The binder covers an exposed β-strand edge on its target, a GMP-PDE delta subunit family protein from Parabasalia, together with the surfaces on either side. Near one end of this edge lies a patch of aromatic and aliphatic side chains, and near the other a loop leads into a short helix.

The target sequence is: MSEYIQVNSDPQAQRILKGFKLISLTLKNSSNGKVAWTSKDWTDDVFSAVKDAHLPKEMLGYPAVGREIVFSTEEAIKEFRIQQDILVHGQNIEQWNYKFGFVIPGSENSWETIVEAAGEGNMLPAEYLSGNMYILTSFYAGNLFISRSVVRVFYE

The starting binder, a miniprotein of 65 residues, is: MSEFESRFDDPDAELERLLREEGLRLNVYEIRYRIRTRSEGEELFREARREILEAYPDAEVERIR

Predicted starting complex, target first:
Amino acid sequence: MSEYIQVNSDPQAQRILKGFKLISLTLKNSSNGKVAWTSKDWTDDVFSAVKDAHLPKEMLGYPAVGREIVFSTEEAIKEFRIQQDILVHGQNIEQWNYKFGFVIPGSENSWETIVEAAGEGNMLPAEYLSGNMYILTSFYAGNLFISRSVVRVFYE
Amino acid sequence: MSEFESRFDDPDAELERLLREEGLRLNVYEIRYRIRTRSEGEELFREARREILEAYPDAEVERIR
Repeated sequence: MSEYIQVNSDPQAQRILKGFKLISLTLKNSSNGKVAWTSKDWTDDVFSAVKDAHLPKEMLGYPAVGREIVFSTEEAIKEFRIQQDILVHGQNIEQWNYKFGFVIPGSENSWETIVEAAGEGNMLPAEYLSGNMYILTSFYAGNLFISRSVVRVFYE
Repeated sequence: MSEFESRFDDPDAELERLLREEGLRLNVYEIRYRIRTRSEGEELFREARREILEAYPDAEVERIR
């Protein structure tokens, strides 16, 4: 559980982290733009605690899911990217890499990645996933790991 | 009660069965990006946008104030 929490103590990573804010995460039905879930109160401990997300079961039937993060930075970040790992019962079953690039100093950015889901009839069952699925989002500047957010998923 | 704890005696074997035998998944592939940037410098934004579009030609990238 807490083993997934990770923040790089290297001074270079800490200088970036000091000015970096992960403001929100929002999950959407990309077909109609409807918000299925959005984070709340993330600014306090987003990199130091596992956050629980209670998602509607209907989301497992969406043909496409939009994942939007909103973040800001004080300092420029070169080669900004994220690695997203999906763990189910402790097994890493998916790894996604998304490259942003140059993050303008003083900017606030919304970044939505849209992914085709397996869809109704082909999706891992909610009962197997709920409470045992973790989404790890690791933030990098090039090869420099900065921090990781950890969300535990429940379907209800 | 610990029903969720006892539901799957061997969750690794169950995962393998669901993925391999039944072909169940979560996600298939990435479709596109949408990026909106609030920033002061238009020249920096054009450079950042160019970099994104080189990697992801189908991305939607906009500057907002």

The binder's first strand, residues 28 to 38, pairs with the target backbone from E116 to E108. Its first helix and the following loop lie around target L124 and Y128, while its second helix covers target F100 and I104. All structures here are computed, and every effect on binding is judged from those modelled interfaces, with nothing measured. Each mutant is made from the working design, the best so far, and compared with it. Replacements are always in the binder, and target residues are labelled as such.

The first mutant carries E47->R, a charge reversal in the second helix at a glutamate with no steady target contact. The model says the interface stays about as strong as before. The arginine finds no lasting partner either, which probably explains the indifference, and E47 is retained.

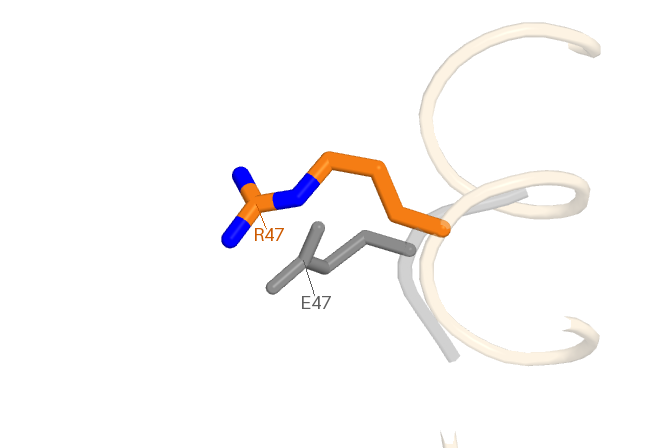
The site of E47->R, with the old side chain gray and the new one orange; target residues, blue in close-ups, are too distant to be drawn here. Here and below, any dashes link polar atoms that lie close in one sampled model; the text counts only contacts that most of the models share.

The replacement I31->L alters a strand residue that forms a backbone hydrogen bond with target I114 and rests against target I114, V115 and E116. Under this change, predicted affinity moves upward. Leucine keeps the same partners, while binder L26 loses its contact with target E94. The contacts do not explain the gain, although moving the side-chain branch away from the backbone may ease the fit. L31 enters the working design.

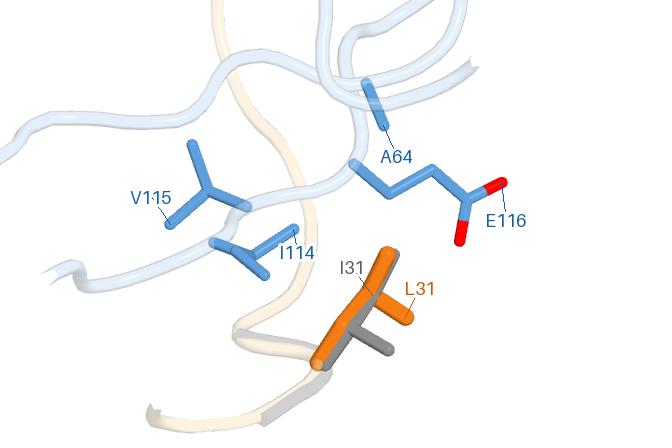
I31->L beside target A64, I114, V115 and E116.

Next, E5->S changes a loop residue with no steady contact, and L31->E puts a charge in place of the leucine lying on target I114, V115 and E116. If both go ahead, the working design is expected to remain the better binder. E31 keeps the backbone bond but loses the packing on target I114 and V115, and its carboxylate sits near that of target E116. Lost nonpolar contact and charge repulsion are the likely costs, though position 5 is not tested separately. Neither replacement is kept.

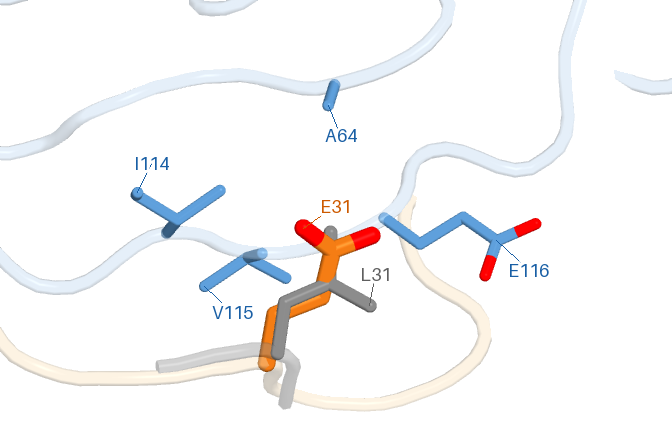
L31->E beside target A64, I114, V115 and E116.

The pair Y29->E and T37->I alters both ends of the strand. Y29 pairs with target E116 through the backbone and lies against it, while T37 touches and hydrogen-bonds to target N109. This mutant is predicted to bind better. I37 gives up target N109 for target F100, and binder L44 gains contact with target F102. E29 keeps its backbone bond but brings a like charge close to target E116. Plausibly, a better-filled hydrophobic patch outweighs that repulsion, but the gain belongs to the pair, and both are carried forward.

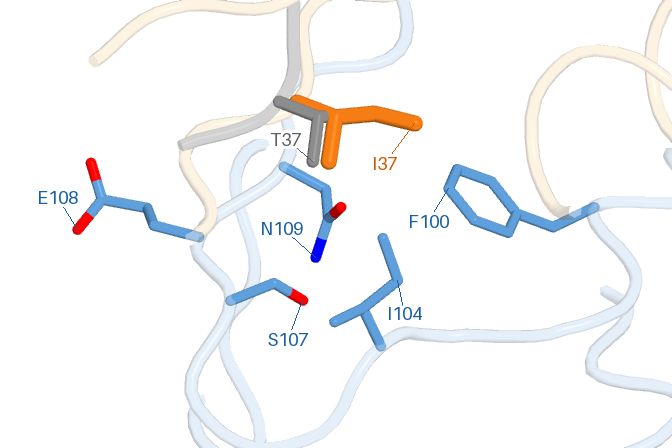
T37->I among target F100, I104, S107, E108 and N109.

In another mutant, L24->Q replaces the loop leucine nestled against target N122, M123 and L124, and I37->L reshapes the side chain on target F100. For this pair, modelled binding deteriorates sharply, and no reliable bound arrangement emerges. An amide may suit the largely nonpolar site poorly, and leucine lacks the β-branching that favors a strand, but there are no new contacts to decide between these explanations. L24 and I37 stay.

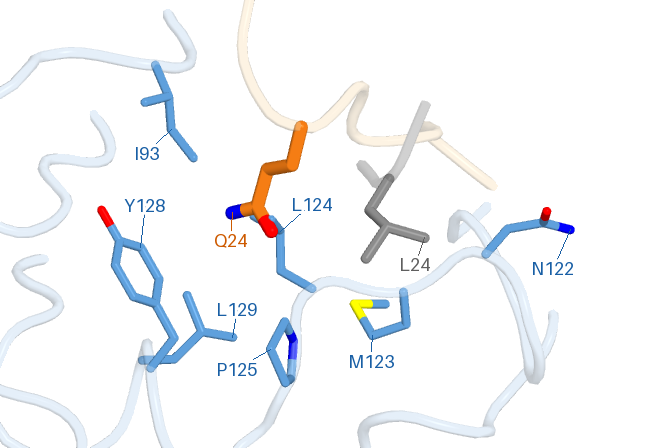
L24->Q in superposition, with target I93, N122, M123, L124 and Y128.

The replacements V28->L and E29->I affect neighbors that both form backbone bonds with target E116, which V28 also leans on. The binder bearing them is predicted to engage the target about as tightly as the working design does. L28 reaches further, to target A117 and A118, and I29 exchanges the like-charge approach for packing on target E116. Extra contact evidently need not improve a design, perhaps because backbone pairing matters most here. The working design is unchanged.

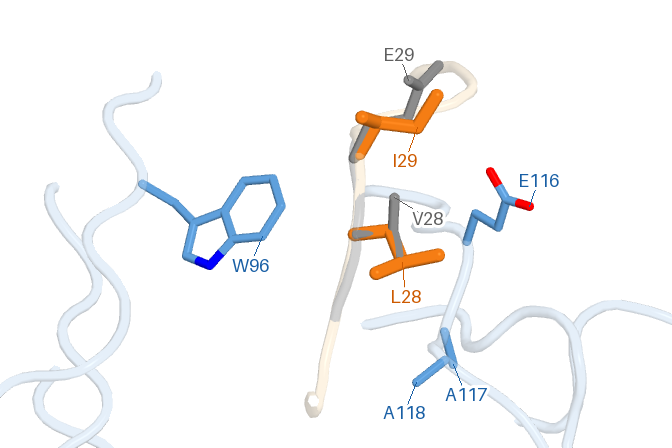
V28->L and E29->I with target W96, E116, A117 and A118.

On its own, E29->M removes the negative charge beside target E116. The model says this leaves the interface about equally strong. Methionine preserves the backbone bond and lies against target E116, so the repulsion at this position seems to cost little. E29 stays, although its easy exchange suggests that I37 may be the more useful half of the earlier pair.

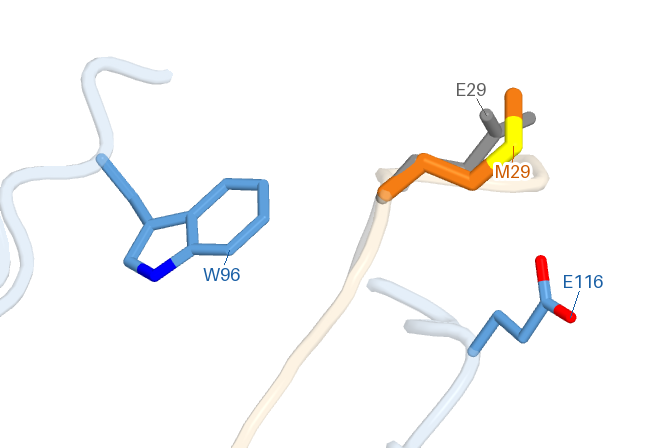
E29->M with target W96 and E116.

The next mutant combines R34->M with F45->L. In the strand, R34 pairs with target E112, forms a salt bridge to it and touches target I114; in the second helix, F45 only grazes target I104. Under these replacements, computed affinity falls steeply. M34 retains the backbone bond and contacts both target residues, and L45 settles on target I104, but the salt bridge is gone and binder I37 leaves target F100. Either the missing charge or a rearrangement around the smaller residue 45 could be responsible. Both are discarded.

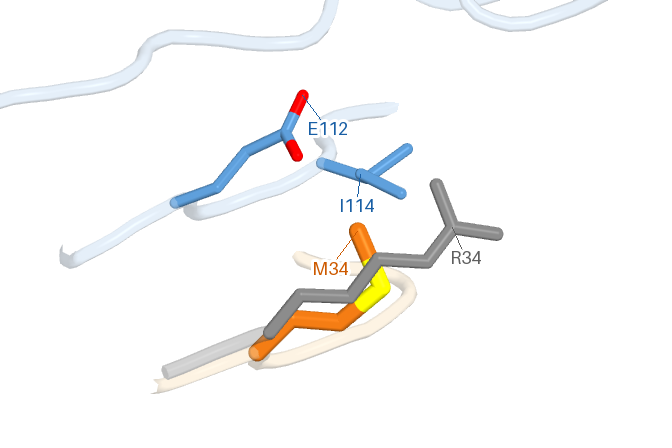
R34->M with target E112 and I114.

Two arginines arrive with L26->R and E51->R. The loop residue L26 sits against target I86, E94, M123 and M133 and bonds to the backbone of target A118, while E51, in the second helix, hydrogen-bonds to the backbone of target F102. If these changes go ahead, the working design is predicted to be much the better binder. The arginines merely brush target W96 and F102, respectively, and the binder shifts, altering the contacts of its first helix. A charge probably cannot occupy the leucine's nonpolar seat, and arginine cannot stand in for glutamate as a hydrogen-bond acceptor. Neither is adopted.

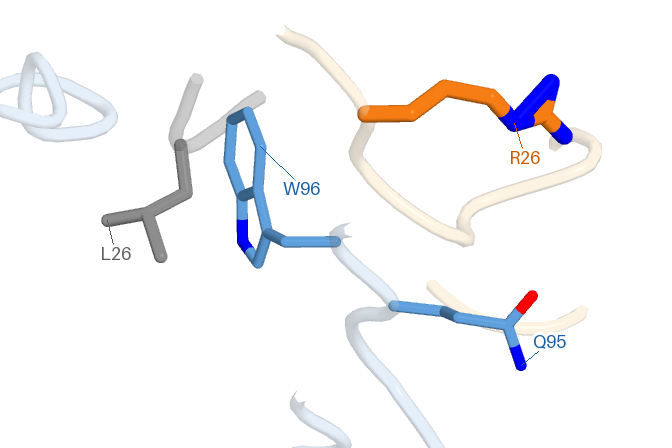
L26->R in superposition, with target Q95 and W96.

The replacements N27->Q and R38->P bracket the strand. N27 hydrogen-bonds to target E94 and touches target W96, and R38 pairs with the backbone of target E108. This mutant binds far worse in the prediction. The binder moves, leaving Q27 with a backbone bond to target E116 and P38 against target G106. Proline has no backbone NH to donate, and the longer glutamine may misplace its amide, so both ends could lose their anchorage. The mutant is set aside.

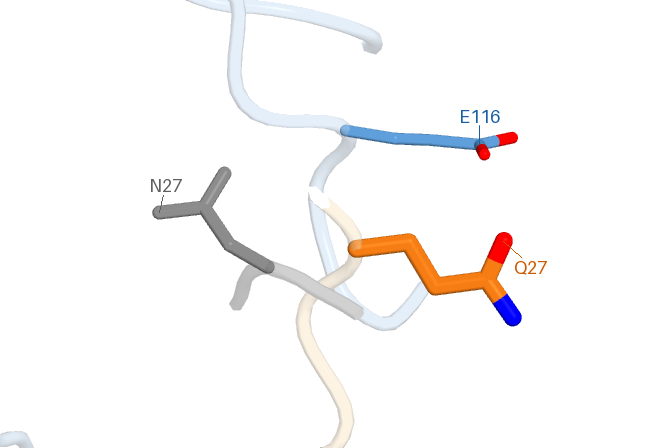
N27->Q in superposition, with target E116.

With R36->P and L44->D, the changes fall on a strand residue paired with target S110 and a second-helix leucine covering target F102 and I104. For this mutant, predicted binding deteriorates greatly, and the model cannot place the binder with confidence. Proline within the strand is likely to interrupt pairing, while aspartate would bring a charge onto a hydrophobic patch. Either might suffice, and neither is kept.

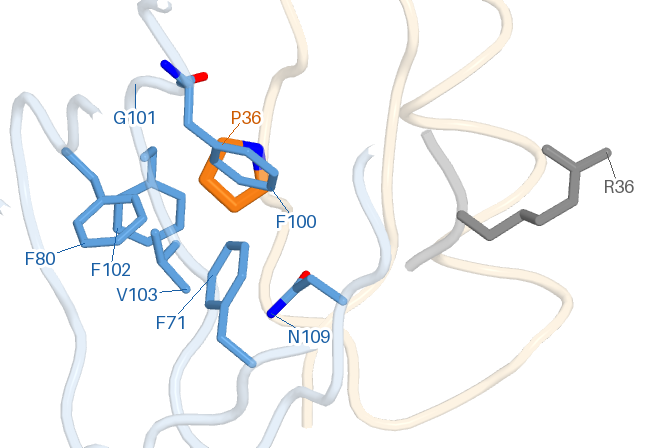
R36->P in superposition, with target F100, G101, F102, V103 and N109.

The pair L26->K and V28->N replaces the leucine seated on target I86, M123 and M133 and the valine paired with target E116. The binder bearing both is expected to engage the target less tightly than the working design does. In a shifted pose, K26 makes only glancing contact with target Q95 and W96, and N28 with target N97; both lose their backbone bonds. As with arginine, a charge at position 26 seems poorly accommodated, though it again comes with a second change. L26 and V28 remain.

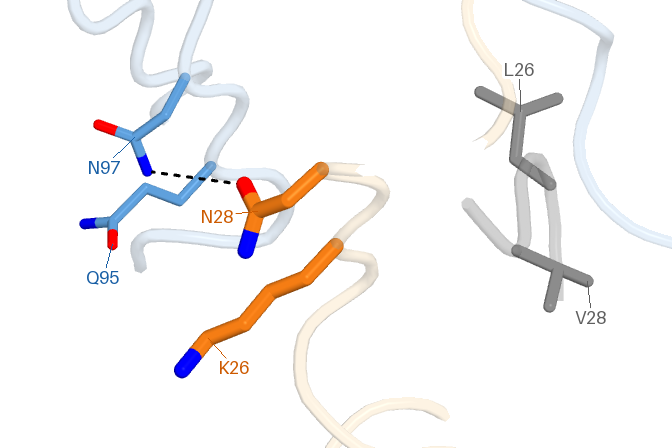
L26->K and V28->N in superposition, with target Q95 and N97.

Just beyond the strand, S39->N changes a loop residue touching target I104, and E42->R reverses a second-helix charge with no steady target contact. The model says the pair strengthens the interface. N39 still touches target I104, and R42 has no lasting partner. Elsewhere, binder E47 gains contact with target F102, while binder L26 and N27 lose target M133 and W96, respectively. These contacts offer no clear explanation, though the second helix may settle differently. Both replacements join the working design.

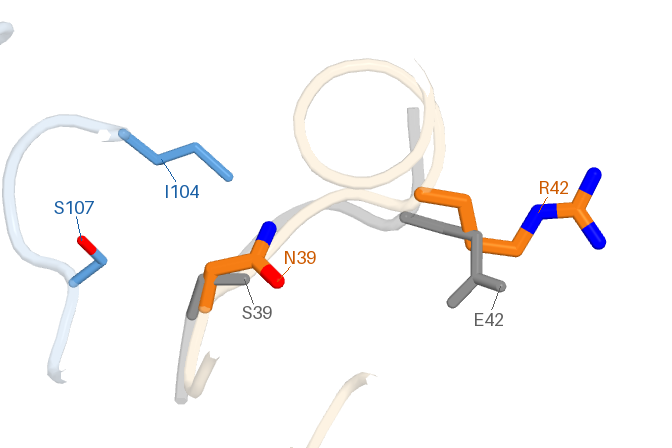
S39->N and E42->R with target I104 and S107.

Toward the amino terminus, F8->N removes a loop ring resting on target Y128, and L15->F enlarges a first-helix residue that touches target Q91 and Y128 and forms a backbone hydrogen bond to the latter. Under these replacements, predicted affinity drops a long way, with no dependable pose. The packing around target Y128 may tolerate the loss of one ring, or the bulk of another, poorly. The working design stands.

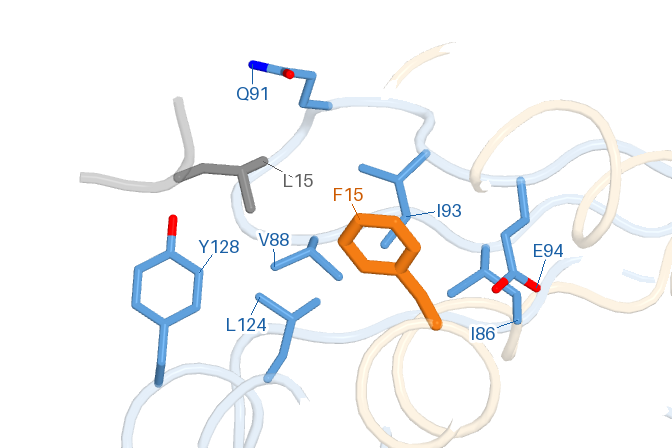
L15->F in superposition, with target V88, Q91, I93, L124 and Y128.

The single replacement R25->Y concerns a loop residue whose backbone bonds to target N122 and L124. If it goes ahead, the working design is expected to be by far the better binder. The mutant has no trustworthy modelled placement. Backbone contacts alone do not explain such dependence on a side chain; possibly the rigid ring crowds the target or alters the shape of the loop. R25 is retained.

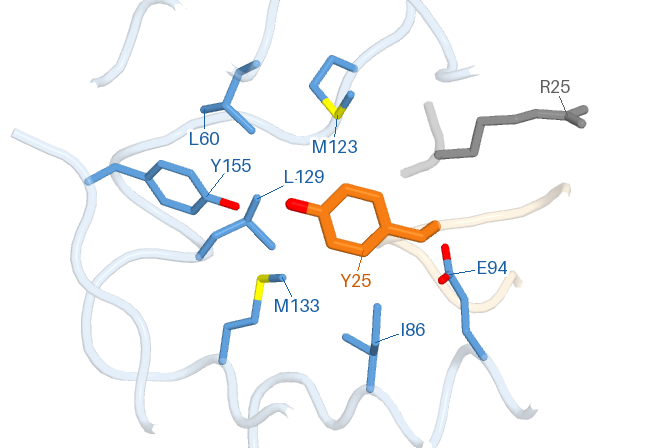
R25->Y in superposition, with target I86, E94, M123, L129 and M133.

In the next mutant, E47->Q neutralizes the helix residue now lying on target F102. It comes with Y56->M, at a loop tyrosine that hydrogen-bonds to the backbone of target N97 and K99 and rests on target K99 and W111. This mutant is predicted to bind far worse, and its position on the target is uncertain. Methionine offers neither hydroxyl nor ring, which makes Y56 the likelier loss, especially as position 47 accepts arginine in the starting design. Neither change is carried forward.

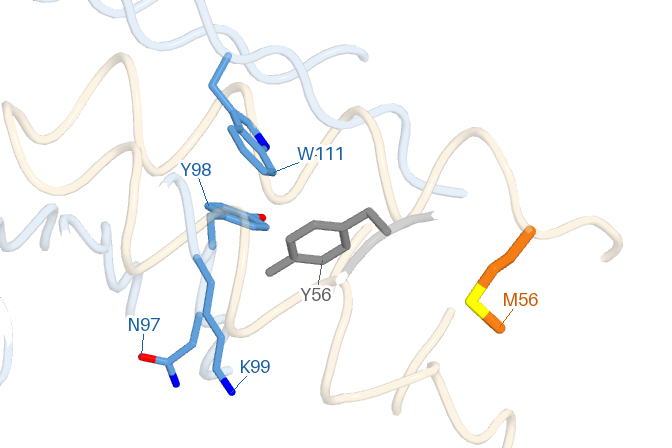
Y56->M in superposition, with target N97, Y98, K99 and W111.

The replacement Y33->Q removes a mid-strand ring lying across target Y98, W111 and T113, while N39->E adds a charge beside target I104. For this mutant, computed binding deteriorates severely, and no convincing complex forms. Glutamine probably cannot cover the aromatic surface as tyrosine does, and glutamate may be unwelcome next to isoleucine. Y33 and N39 stay.

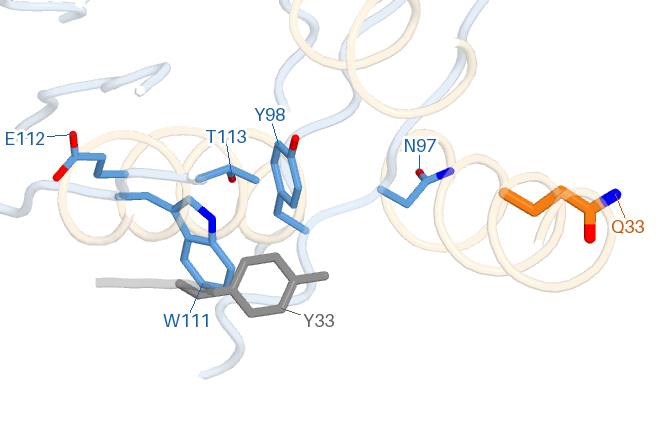
Y33->Q in superposition, with target N97, Y98, W111, E112 and T113.

Two conformationally distinctive residues change in P11->F and G23->A. In the first helix, P11 touches target H89 and bonds through its backbone to target Y128; in the loop, G23 just reaches target N122. The binder bearing both is modelled to engage the target much less tightly than the working design does. F11 lies on target P125 and Y128 instead, and A23 skims target A118 and N122. Binder L18 loses target Y128, and binder L24 loses target N122 and L124. The ring may displace the helix, or alanine may strain the turn, and both are rejected.

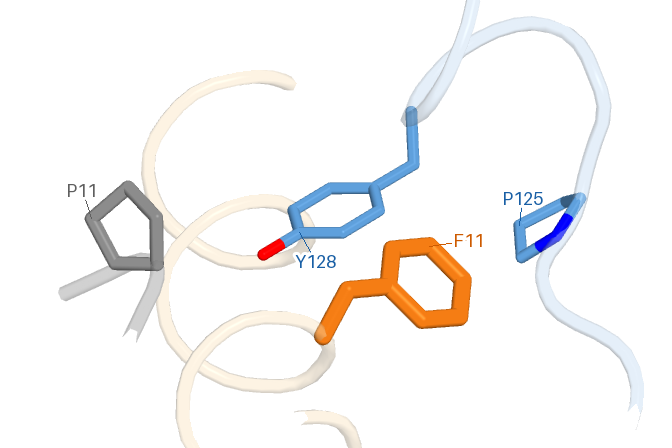
P11->F in superposition, with target P125 and Y128.

The replacement P11->Y puts another ring at the proline beside target H89 and Y128, and R36->K conserves the charge of the residue paired with target S110. The model says this pair greatly weakens the interface, and it finds no secure pose. Since lysine can make the same backbone bonds as arginine, bulk at position 11 is the more plausible cause, in keeping with the phenylalanine mutant. Neither is adopted.

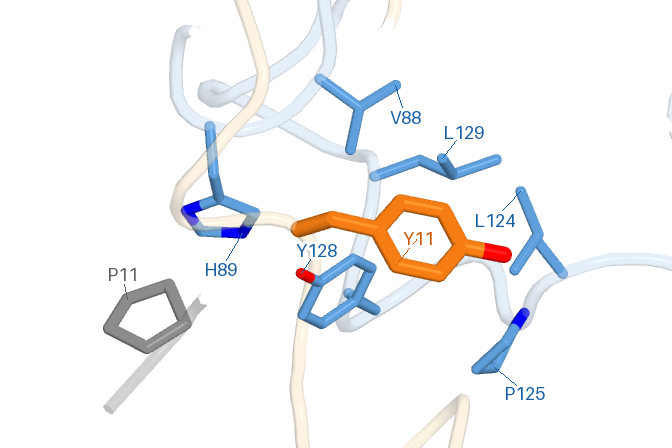
P11->Y in superposition, with target V88, H89, L124, P125, Y128 and L129.

The best design overall carries Y29->E, I31->L, T37->I, S39->N and E42->R. It is predicted to bind far better than the starting binder, through a confidently modelled interface.

Its sequence is: MSEFESRFDDPDAELERLLREEGLRLNVEELRYRIRIRNEGRELFREARREILEAYPDAEVERIR

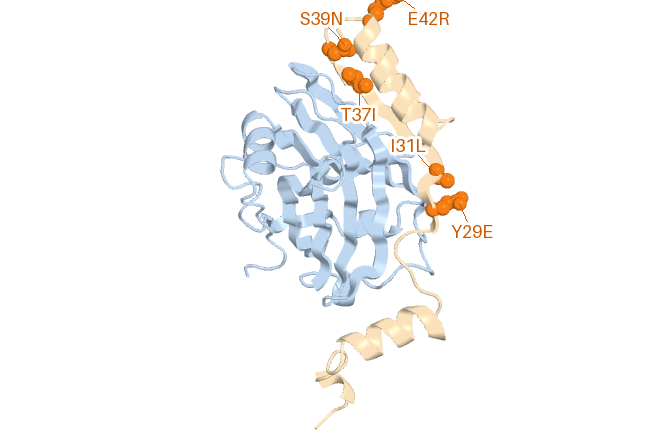
The whole final complex, with the target pale blue, the binder pale orange and the side chains that differ from the start as orange spheres.

Against this target, the predictions favor an unbroken, proline-free strand paired along target E108 to E116. Its preferred side chains are leucine at 31, an aromatic ring at 33 over target Y98 and W111, a positive charge at 34 opposite target E112, and branched hydrophobic residues at 35 and 37 on target F100. Position 29 is permissive, accepting glutamate, methionine or isoleucine while its backbone stays paired.

On one flank, the favored design covers target F102 and I104 with the nonpolar L44, keeps N39 and R42 together, and reaches the target backbone with the hydrogen-bonding groups of E51 and Y56. On the other, it surrounds target Y128 with F8, L15 and L18, seats L24 and L26 on the nonpolar surface around target M123, and holds target E94 with the short amide of N27. The predictions disfavor tyrosine at 25 and, on the less direct evidence of paired replacements, large rings at 11 or 15 and polar or charged groups at 24, 26, 31 or 44.